Q: A tryptophan sits in a loop of my target, an SH3 domain-containing protein, and I have an antibody Fv directed at the surface around it.

The target is: MKIRNNIVRALAASAFGLTLTAAGIATAGTATAASLPKACKGNVWVEPQKQVADTAVNLRSGPGTKYTSKGILYKNTRFSEYCTNWNYNWGYGKVASGPNKGKWGWVSTFHLHY

The starting Fv is: VH: QVQLQESGPGLVKPSETLSLTCTVSGFSGRYYQDHWVRQAPGKGLEWLGVINSSGDTSYNTPFTSRLTISVDTSKNQFSLKLSSVTAADTAVYYCARTDYRYNAHWGQGTLVTVSS VL: EIVLTQSPDFQSVTPKEKVTITCRASQSVEISLHWYQQKPDQSPKLLIKHISKLVSGIPSRFSGSGSGTDFTLTINSLEAEDAATYYCQQDNSEPVTFGQGTKLEIK

A model of the two together, with the target as the first chain:
């Protein structure tokens, strides 16, 4: 069992009365939340929201039209939205189809739908 | 049906702390922002601040030293505390909730008078 | 801070006529411009969100238009129940701000 040796060392450090191990309680979900931009002050979705662009829209480096475009999502491009900025107008996520697939950035939520 | 209701004392003495609570019912979303807005008699609307569903707060600049917005999820409530009040803080105080699609729900408002 | 300036401050209008209220922002608010109606002794009621999206349950005589810094609320055929104060509101930038209000009365 590849995990046993690491747990044994952690339990040795618990000799100060921490008899219940926290090992294996931590989930990968907390690490994912820590990787999102600081501008994600609106919603952080429990599950990424699968969206579709209803027109050509810019994939931007930040939540606003002042930010540099990283590419264009054409109509019907799929976008996985992970969070929004504080006013919900910009969604941060990953492009899931089309020429910009795999890129991360901000898209206006007004041109996204389920 | 979503309902918001403000509660708290209608009269507060100068230099004391104004404290209000908003109770929310009928809301089923996980993602929202909770706002406090006030309106002095005969005047326009003034945004005080917000607490979102993640616990993050933002306060209007004149109030950053005096305003605290907090939440009690066990009671479905969020609260306002405004310290060191003066007569200029006399207003109708509204709570409001907006969701991620900007559906806005407002309380009925409560008048708070700051007077000796 | 983004200042929203409405025009006019006050308007007395005849039923069935078209009413236009303007809102000018001191900086671009992009699409983050909303319109509220407030009747005496009532809380604000959202009419239009994001420039032009009519809120469910609001009569279709209400419409919004504009872009960037210049916005318009239109009531295409005024009804007596539309007598109220109207506010534009932006949330493009913190702090959230409201216009000073436009009061409509019926002649």
């Amino acid at each position: 069992m590849k995990i046993r040796n690491n747990i044994v060392r952690a339990l040795a450090a618990s000799a100060f009365g921490l008899t219940l191990t926290a090992a294996g309680i931590a989930t990968a979900g907390t690490a994912t939340a820590a990787s999102l931009p600081k501008a994600c002050k609106g919603n952080v979705w429990v599950e990424p929201q699968k969206q579709v662009a209803d027109t050509a829209v810019n994939l931007r480096s930040g939540p606003g039209t002042k930010y540099t475009s990283k590419g264009i999502l054409y109509k019907n491009t799929r976008f996985s939205e992970y969070c929004t900025n504080w006013n919900y107008n910009w969604g941060y996520g990953k492009v899931a189809s089309g020429p910009n697939k795999g890129k991360w950035g901000w898209v206006s939520t007004f041109h996204l739908h389920y | 049906q979503v309902q918001l209701q403000e509660s708290g004392p209608g009269l507060v003495k100068p230099s004391e702390t104004l404290s209000l609570t908003c109770t929310v019912s009928g809301f089923s979303g996980r993602y929202y922002q909770d706002h406090w807005v006030r309106q002095a008699p005969g005047k326009g609307l003034e945004w005080l601040g917000v607490i979102n569903s993640s616990g993050d707060t933002s306060y209007n600049t004149p109030f950053t030293s005096r305003l605290t917005i907090s939440v009690d999820t066990s009671k479905n409530q969020f609260s306002l505390k405004l310290s060191s009040v003066t007569a200029a803080d006399t207003a109708v105080y509204y709570c409001a909730r907006t969701d991620y699609r900007y559906n806005a729900h407002w309380g009925q408002g409560t008048l708070v008078t700051v007077s000796s | 801070e983004i200042v929203l300036t409405q025009s006019p401050d006050f308007q007395s209008v005849t039923p069935k006529e078209k009413v236009t209220i303007t809102c000018r922002a001191s900086q671009s608010v992009e699409i983050s411009l909303h319109w509220y109606q407030q009747k005496p002794d009532q809380s604000p009621k959202l009419l239009i969100k994001h420039i032009s999206k009519l809120v469910s349950g609001i009569p279709s005589r209400f419409s919004g238009s504009g872009s960037g810094t210049d916005f318009t609320l239109t009531i295409n055929s005024l009804e007596a129940e539309d007598a109220a104060t109207y506010y534009c509101q932006q949330d493009n930038s913190e702090p959230v701000t409201f216009g000073q209000g436009t009061k409509l009365e019926i002649k």

How do they meet?

A: That tryptophan, target W86, lies between the antibody's chains. The heavy chain also contacts target K41, N43, W45 and Y88, and the light chain target T65, N87, N89 and F110. Numbering is sequential along each chain, not an antibody scheme. All structures and binding effects here are predicted, not measured.

Q: Light-chain E94, in CDR-L3, rests against target W86. How is binding affected by E94K?

A: Positively, by prediction, so K94 enters the working design. It still lies against target W86, and a positive charge probably suits the electron-rich ring better than a negative one.

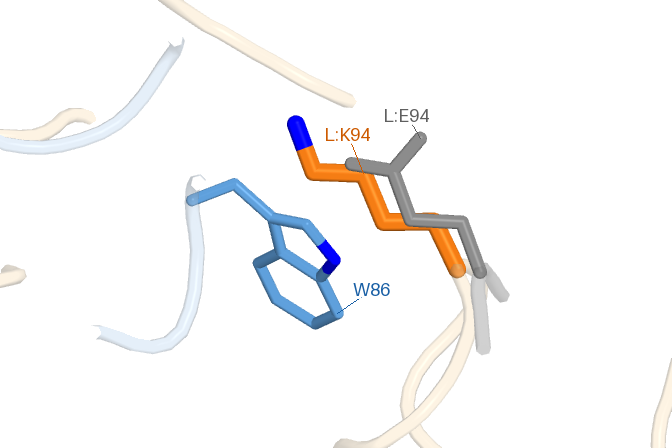
Light-chain E94K is shown with the old side chain gray, the new one orange and target W86 blue. In every panel, a dashed line is a polar contact in that particular model; a bond that most other predictions lack is treated as absent in the text.

Q: Light-chain S93 only grazes target W86. Would S93W count as affinity-maturing?

A: No, it erodes predicted affinity, so serine stays. The tryptophan merely brushes target K66 and W86, apparently adding bulk without finding a surface to settle on.

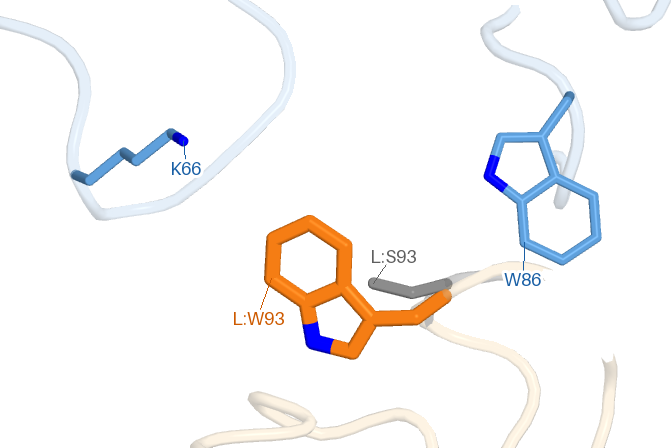
Light-chain S93W is shown with target K66 and W86.

Q: Light-chain K94 leans on target W86. Should I prioritize K94Y?

A: No, deprioritize it; predicted binding falls. Tyrosine also meets target W86, as glutamate and lysine do, which suggests that lysine's charge or flexibility matters beyond contact alone.

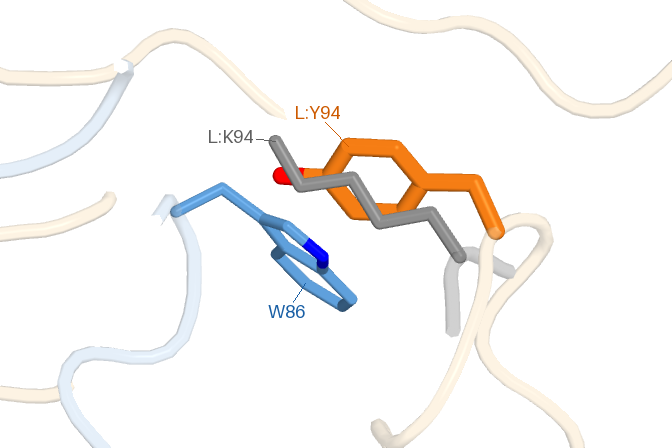
Light-chain K94Y appears beside target W86.

Q: Light-chain S32, in CDR-L1, hydrogen-bonds to target N89. Does S32E improve binding, or is it a liability?

A: It's predicted to be a severe liability. The variant cannot be placed reliably on the target, so its contacts are unknown. A longer, charged side chain may not fit where serine makes its short-range bond.

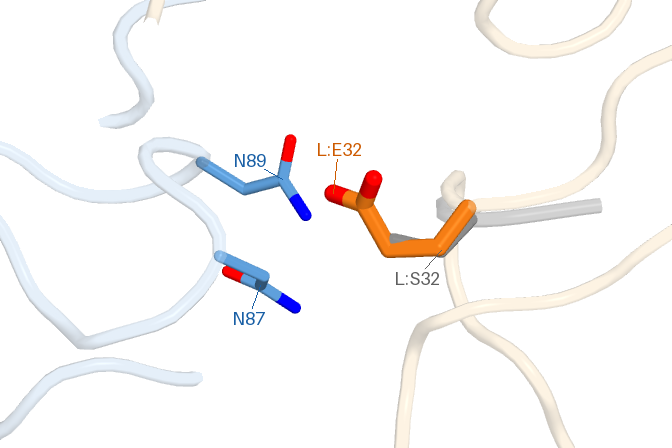
Light-chain S32E is drawn with target N87 and N89.

Q: Heavy-chain R30, in CDR-H1, just skims target V46. In which direction does R30Y push binding?

A: Nowhere much in the predictions, so arginine remains. Tyrosine finds no lasting partner, and there is probably little to lose from so faint a contact.

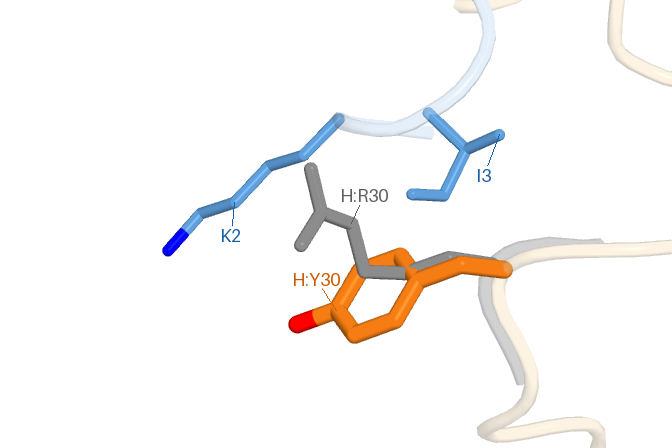
Heavy-chain R30Y is shown with target K2 and I3, the old binder overlaid on the new pose.

Q: Light-chain E30, in CDR-L1, sits against target T65 and hydrogen-bonds to its backbone. How is binding affected by E30H?

A: Very negatively, as computed, and no dependable pose emerges. Histidine is shorter and mostly neutral, so it may be unable to replace the carboxylate as a hydrogen-bond acceptor.

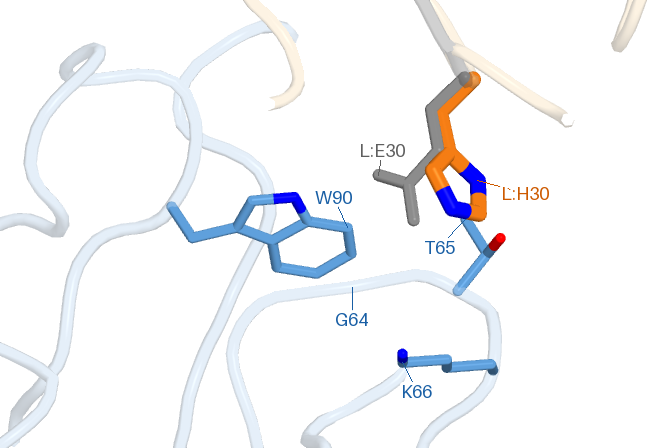
Light-chain E30H is laid onto the earlier design's pose, with target G64, T65, K66 and W90.

Q: Light-chain D91, in CDR-L3, touches target W86 and bonds through its own backbone to target N87. Would D91V mature affinity?

A: No, modelled affinity drops. Valine keeps both interactions, so the contacts don't explain the loss. Aspartate may help hold the loop's shape.

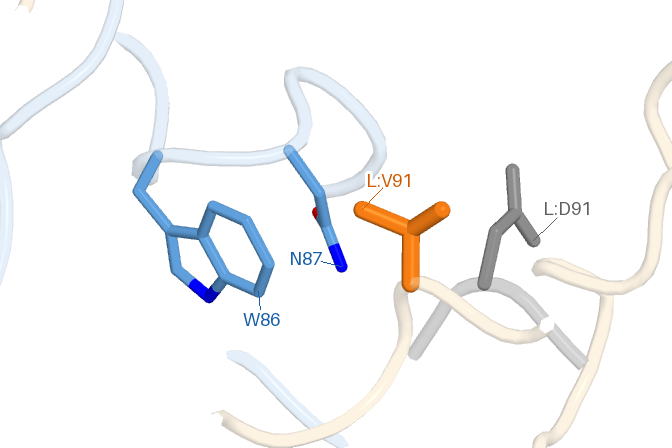
Light-chain D91V appears with target W86 and N87.

Q: Light-chain K53, in CDR-L2, lies against target F110. Does K53L deserve priority?

A: Not particularly; expected binding is about the same, and lysine stays. The pose shifts, with leucine still on target F110. Either side chain can plausibly offer that ring a hydrocarbon surface.

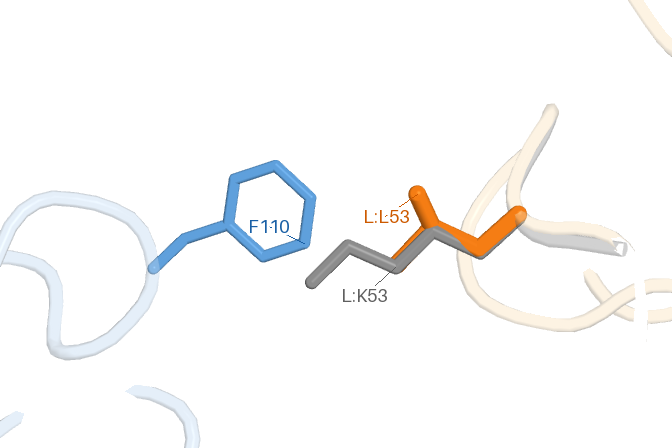
Light-chain K53L is shown with target F110, the old binder overlaid on the new pose.

Q: Heavy-chain Y31, in CDR-H1, rests on target N43 and W45. Is Y31H an improvement or a liability?

A: Neither; it's predicted to be neutral and isn't kept. In a shifted pose, histidine touches and hydrogen-bonds to target N43 but leaves W45. The new bond may offset the lost packing.

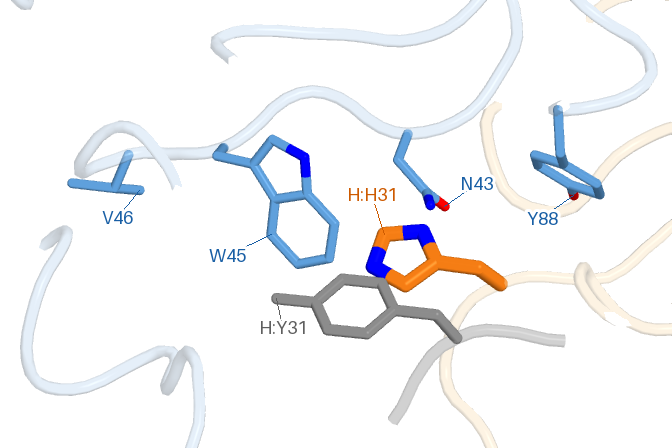
Heavy-chain Y31H is drawn with target N43, W45, V46 and Y88.

Q: Light-chain N92 makes only glancing contact with target W86 and N87. Which way does N92D push binding?

A: Predicted binding stays put, so asparagine remains. The pose moves, but aspartate brushes the same residues, probably too lightly for its charge to matter.

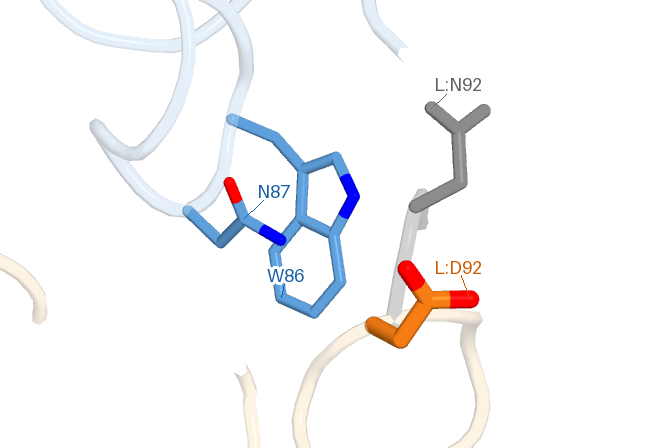
Light-chain N92D appears with target W86 and N87.

Q: Back at light-chain E30, with its packing and hydrogen bond on target T65, how does E30Y affect binding?

A: It sharply weakens predicted binding and leaves no trustworthy pose. Tyrosine can form hydrogen bonds, but its bulky neutral ring seems a poor substitute for glutamate.

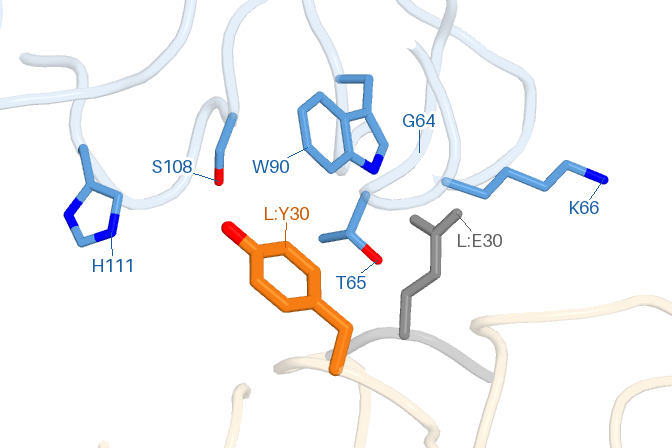
Light-chain E30Y is shown with target residues including G64, T65, K66 and W90.

Q: Heavy-chain Q33, in CDR-H1, hydrogen-bonds to the backbone of target W86 and presses on target Y88. Would Q33N be affinity-maturing?

A: Yes, predicted affinity rises, and N33 joins light-chain K94 in the working design. Asparagine keeps the bond but gives up target Y88. As the pose shifts, heavy-chain Y31 loses target W45 and light-chain V96 loses target W86. Those losses don't explain a gain; perhaps the shorter amide makes the same bond with less flexibility to surrender.

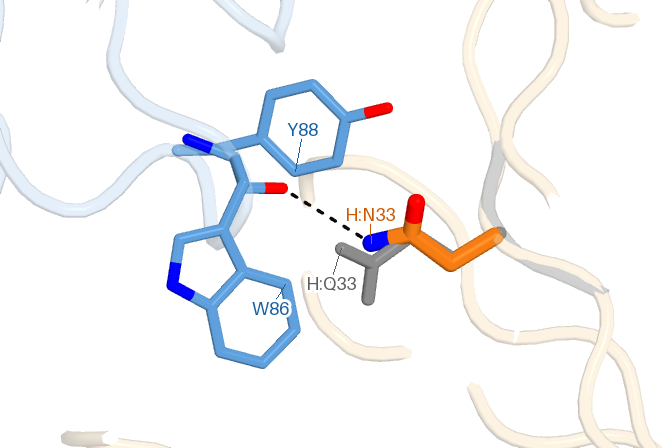
Heavy-chain Q33N is shown with target W86 and Y88, the old binder overlaid on the new pose.

Q: Light-chain E30 now nestles against target G64 and T65, hydrogen-bonding to target W90 and to both backbone and side chain of T65. Should I prioritize E30R?

A: No, computed binding falls steeply, and the variant's placement is uncertain. Arginine reverses the charge and brings hydrogen-bond donors to a spot that appears to need an acceptor.

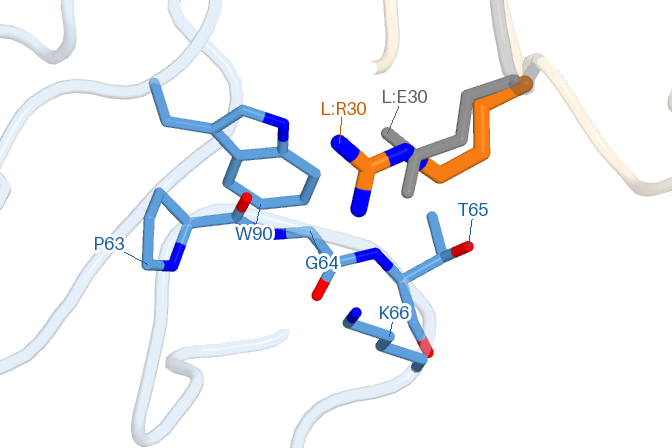
Light-chain E30R is laid onto the earlier design's pose, with target P63 through K66 and W90.

Q: Given those same contacts with target G64, T65 and W90, is light-chain E30T a help or a liability?

A: A major liability in the predictions, again without a reliable pose. Threonine is small, so excess bulk cannot explain every loss here. Glutamate's reach and carboxylate together are the likelier requirement.

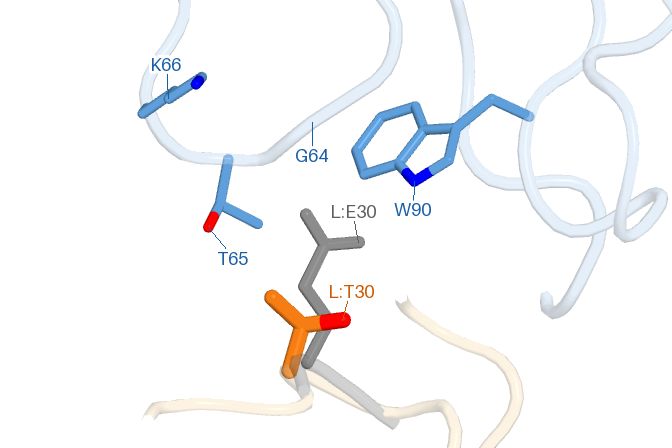
Light-chain E30T is drawn with target G64, T65, K66 and W90.

Q: Heavy-chain Y31 now touches target N43 and Y88. In which direction does Y31V move binding?

A: Neither way, as modelled, so tyrosine stays. The pose adjusts, valine keeps both contacts and adds target W45, and light-chain V96 regains target W86. With histidine also tolerated earlier, the interface seems able to resettle around different side chains here.

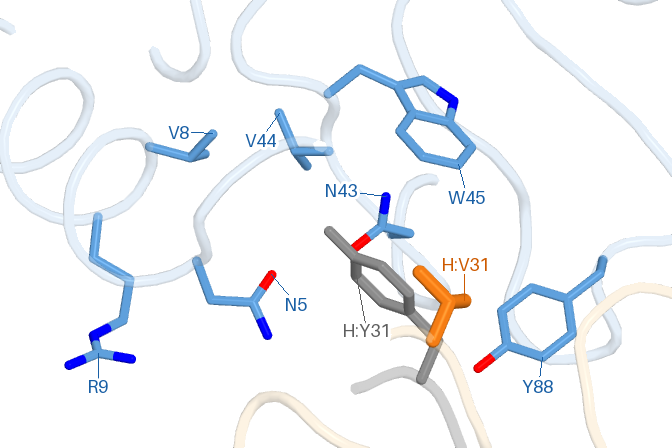
Heavy-chain Y31V appears with target residues including N43, W45 and Y88.

Q: Heavy-chain Y32 hydrogen-bonds through its backbone to target Y88. How is binding affected by Y32D?

A: Negatively, by a wide predicted margin. Aspartate only grazes target N43 and Y88 in an altered pose. The backbones of heavy-chain N33 and T98 gain bonds to target Y88, and heavy-chain Y100 reaches target W45, but these don't compensate. The lost ring may support CDR-H1, even though the bond comes from the backbone.

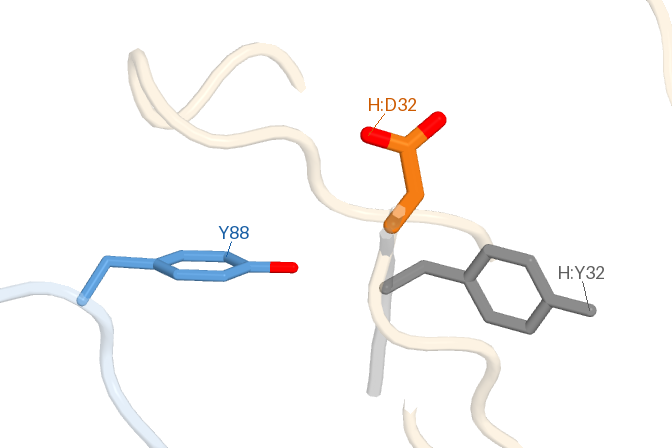
Heavy-chain Y32D is shown beside target Y88.

Q: Heavy-chain Y100, in CDR-H3, lies against target Y88. Would Y100P be an affinity-maturing mutation?

A: Yes, it's predicted to mature affinity, and the working design takes it up. Proline still meets target Y88, while heavy-chain Y31 gains contact with target G42. Proline often sits well on aromatic rings, and it may also stiffen the loop in a useful shape.

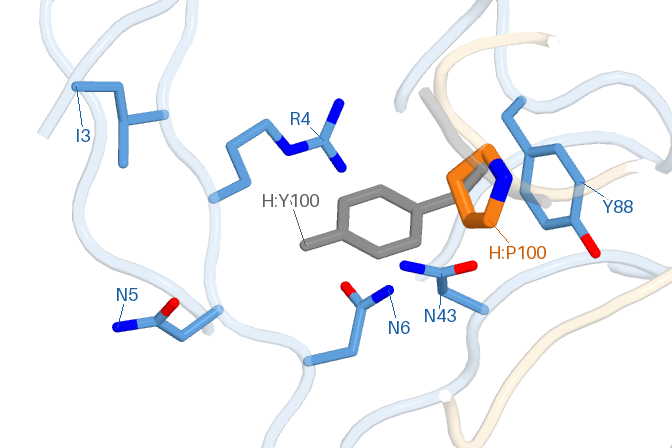
Heavy-chain Y100P is drawn with target residues including N6, N43 and Y88.

Q: Which variant comes out best overall?

A: The one combining light-chain E94K with heavy-chain Q33N and Y100P. Its predicted binding is far better than the starting design's, and its interface is modelled with confidence.

Its sequence is: VH: QVQLQESGPGLVKPSETLSLTCTVSGFSGRYYNDHWVRQAPGKGLEWLGVINSSGDTSYNTPFTSRLTISVDTSKNQFSLKLSSVTAADTAVYYCARTDPRYNAHWGQGTLVTVSS VL: EIVLTQSPDFQSVTPKEKVTITCRASQSVEISLHWYQQKPDQSPKLLIKHISKLVSGIPSRFSGSGSGTDFTLTINSLEAEDAATYYCQQDNSKPVTFGQGTKLEIK

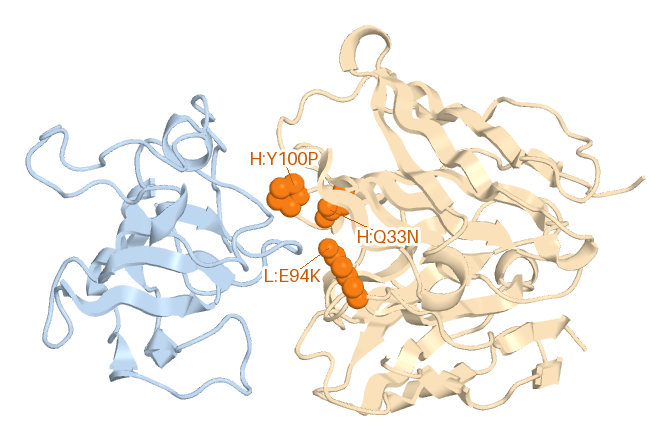
The whole final complex is shown with the target pale blue, the binder pale orange and side chains that differ from the start as orange spheres.

Q: What does this target want from a binder?

A: On the light chain, the predictions favor glutamate at 30, to reach target T65 and W90 with hydrogen bonds, and a small polar serine at 32 for target N89. Against target W86, they prefer lysine at light-chain 94 and aspartate at 91.

On the heavy chain, they favor the short amide of N33 for the backbone of target W86, with tyrosine at 32 and compact proline at 100 engaging target Y88. Heavy-chain N52 bonds to the backbone of target K41, and light-chain I31 and H50 cover target F110, though no variant tests these.

Heavy-chain 30 and 31 and light-chain 53 and 92 tolerate the mutations tried. That freedom may not fully carry over, since in the final complex heavy-chain R30 and Y31 bond to the backbones of target V8 and V44, respectively.

The predictions argue most strongly against replacing light-chain E30 or putting an acidic residue at position 32 of either chain. They also disfavor valine at light-chain 91 and large aromatics at light-chain 93 and 94.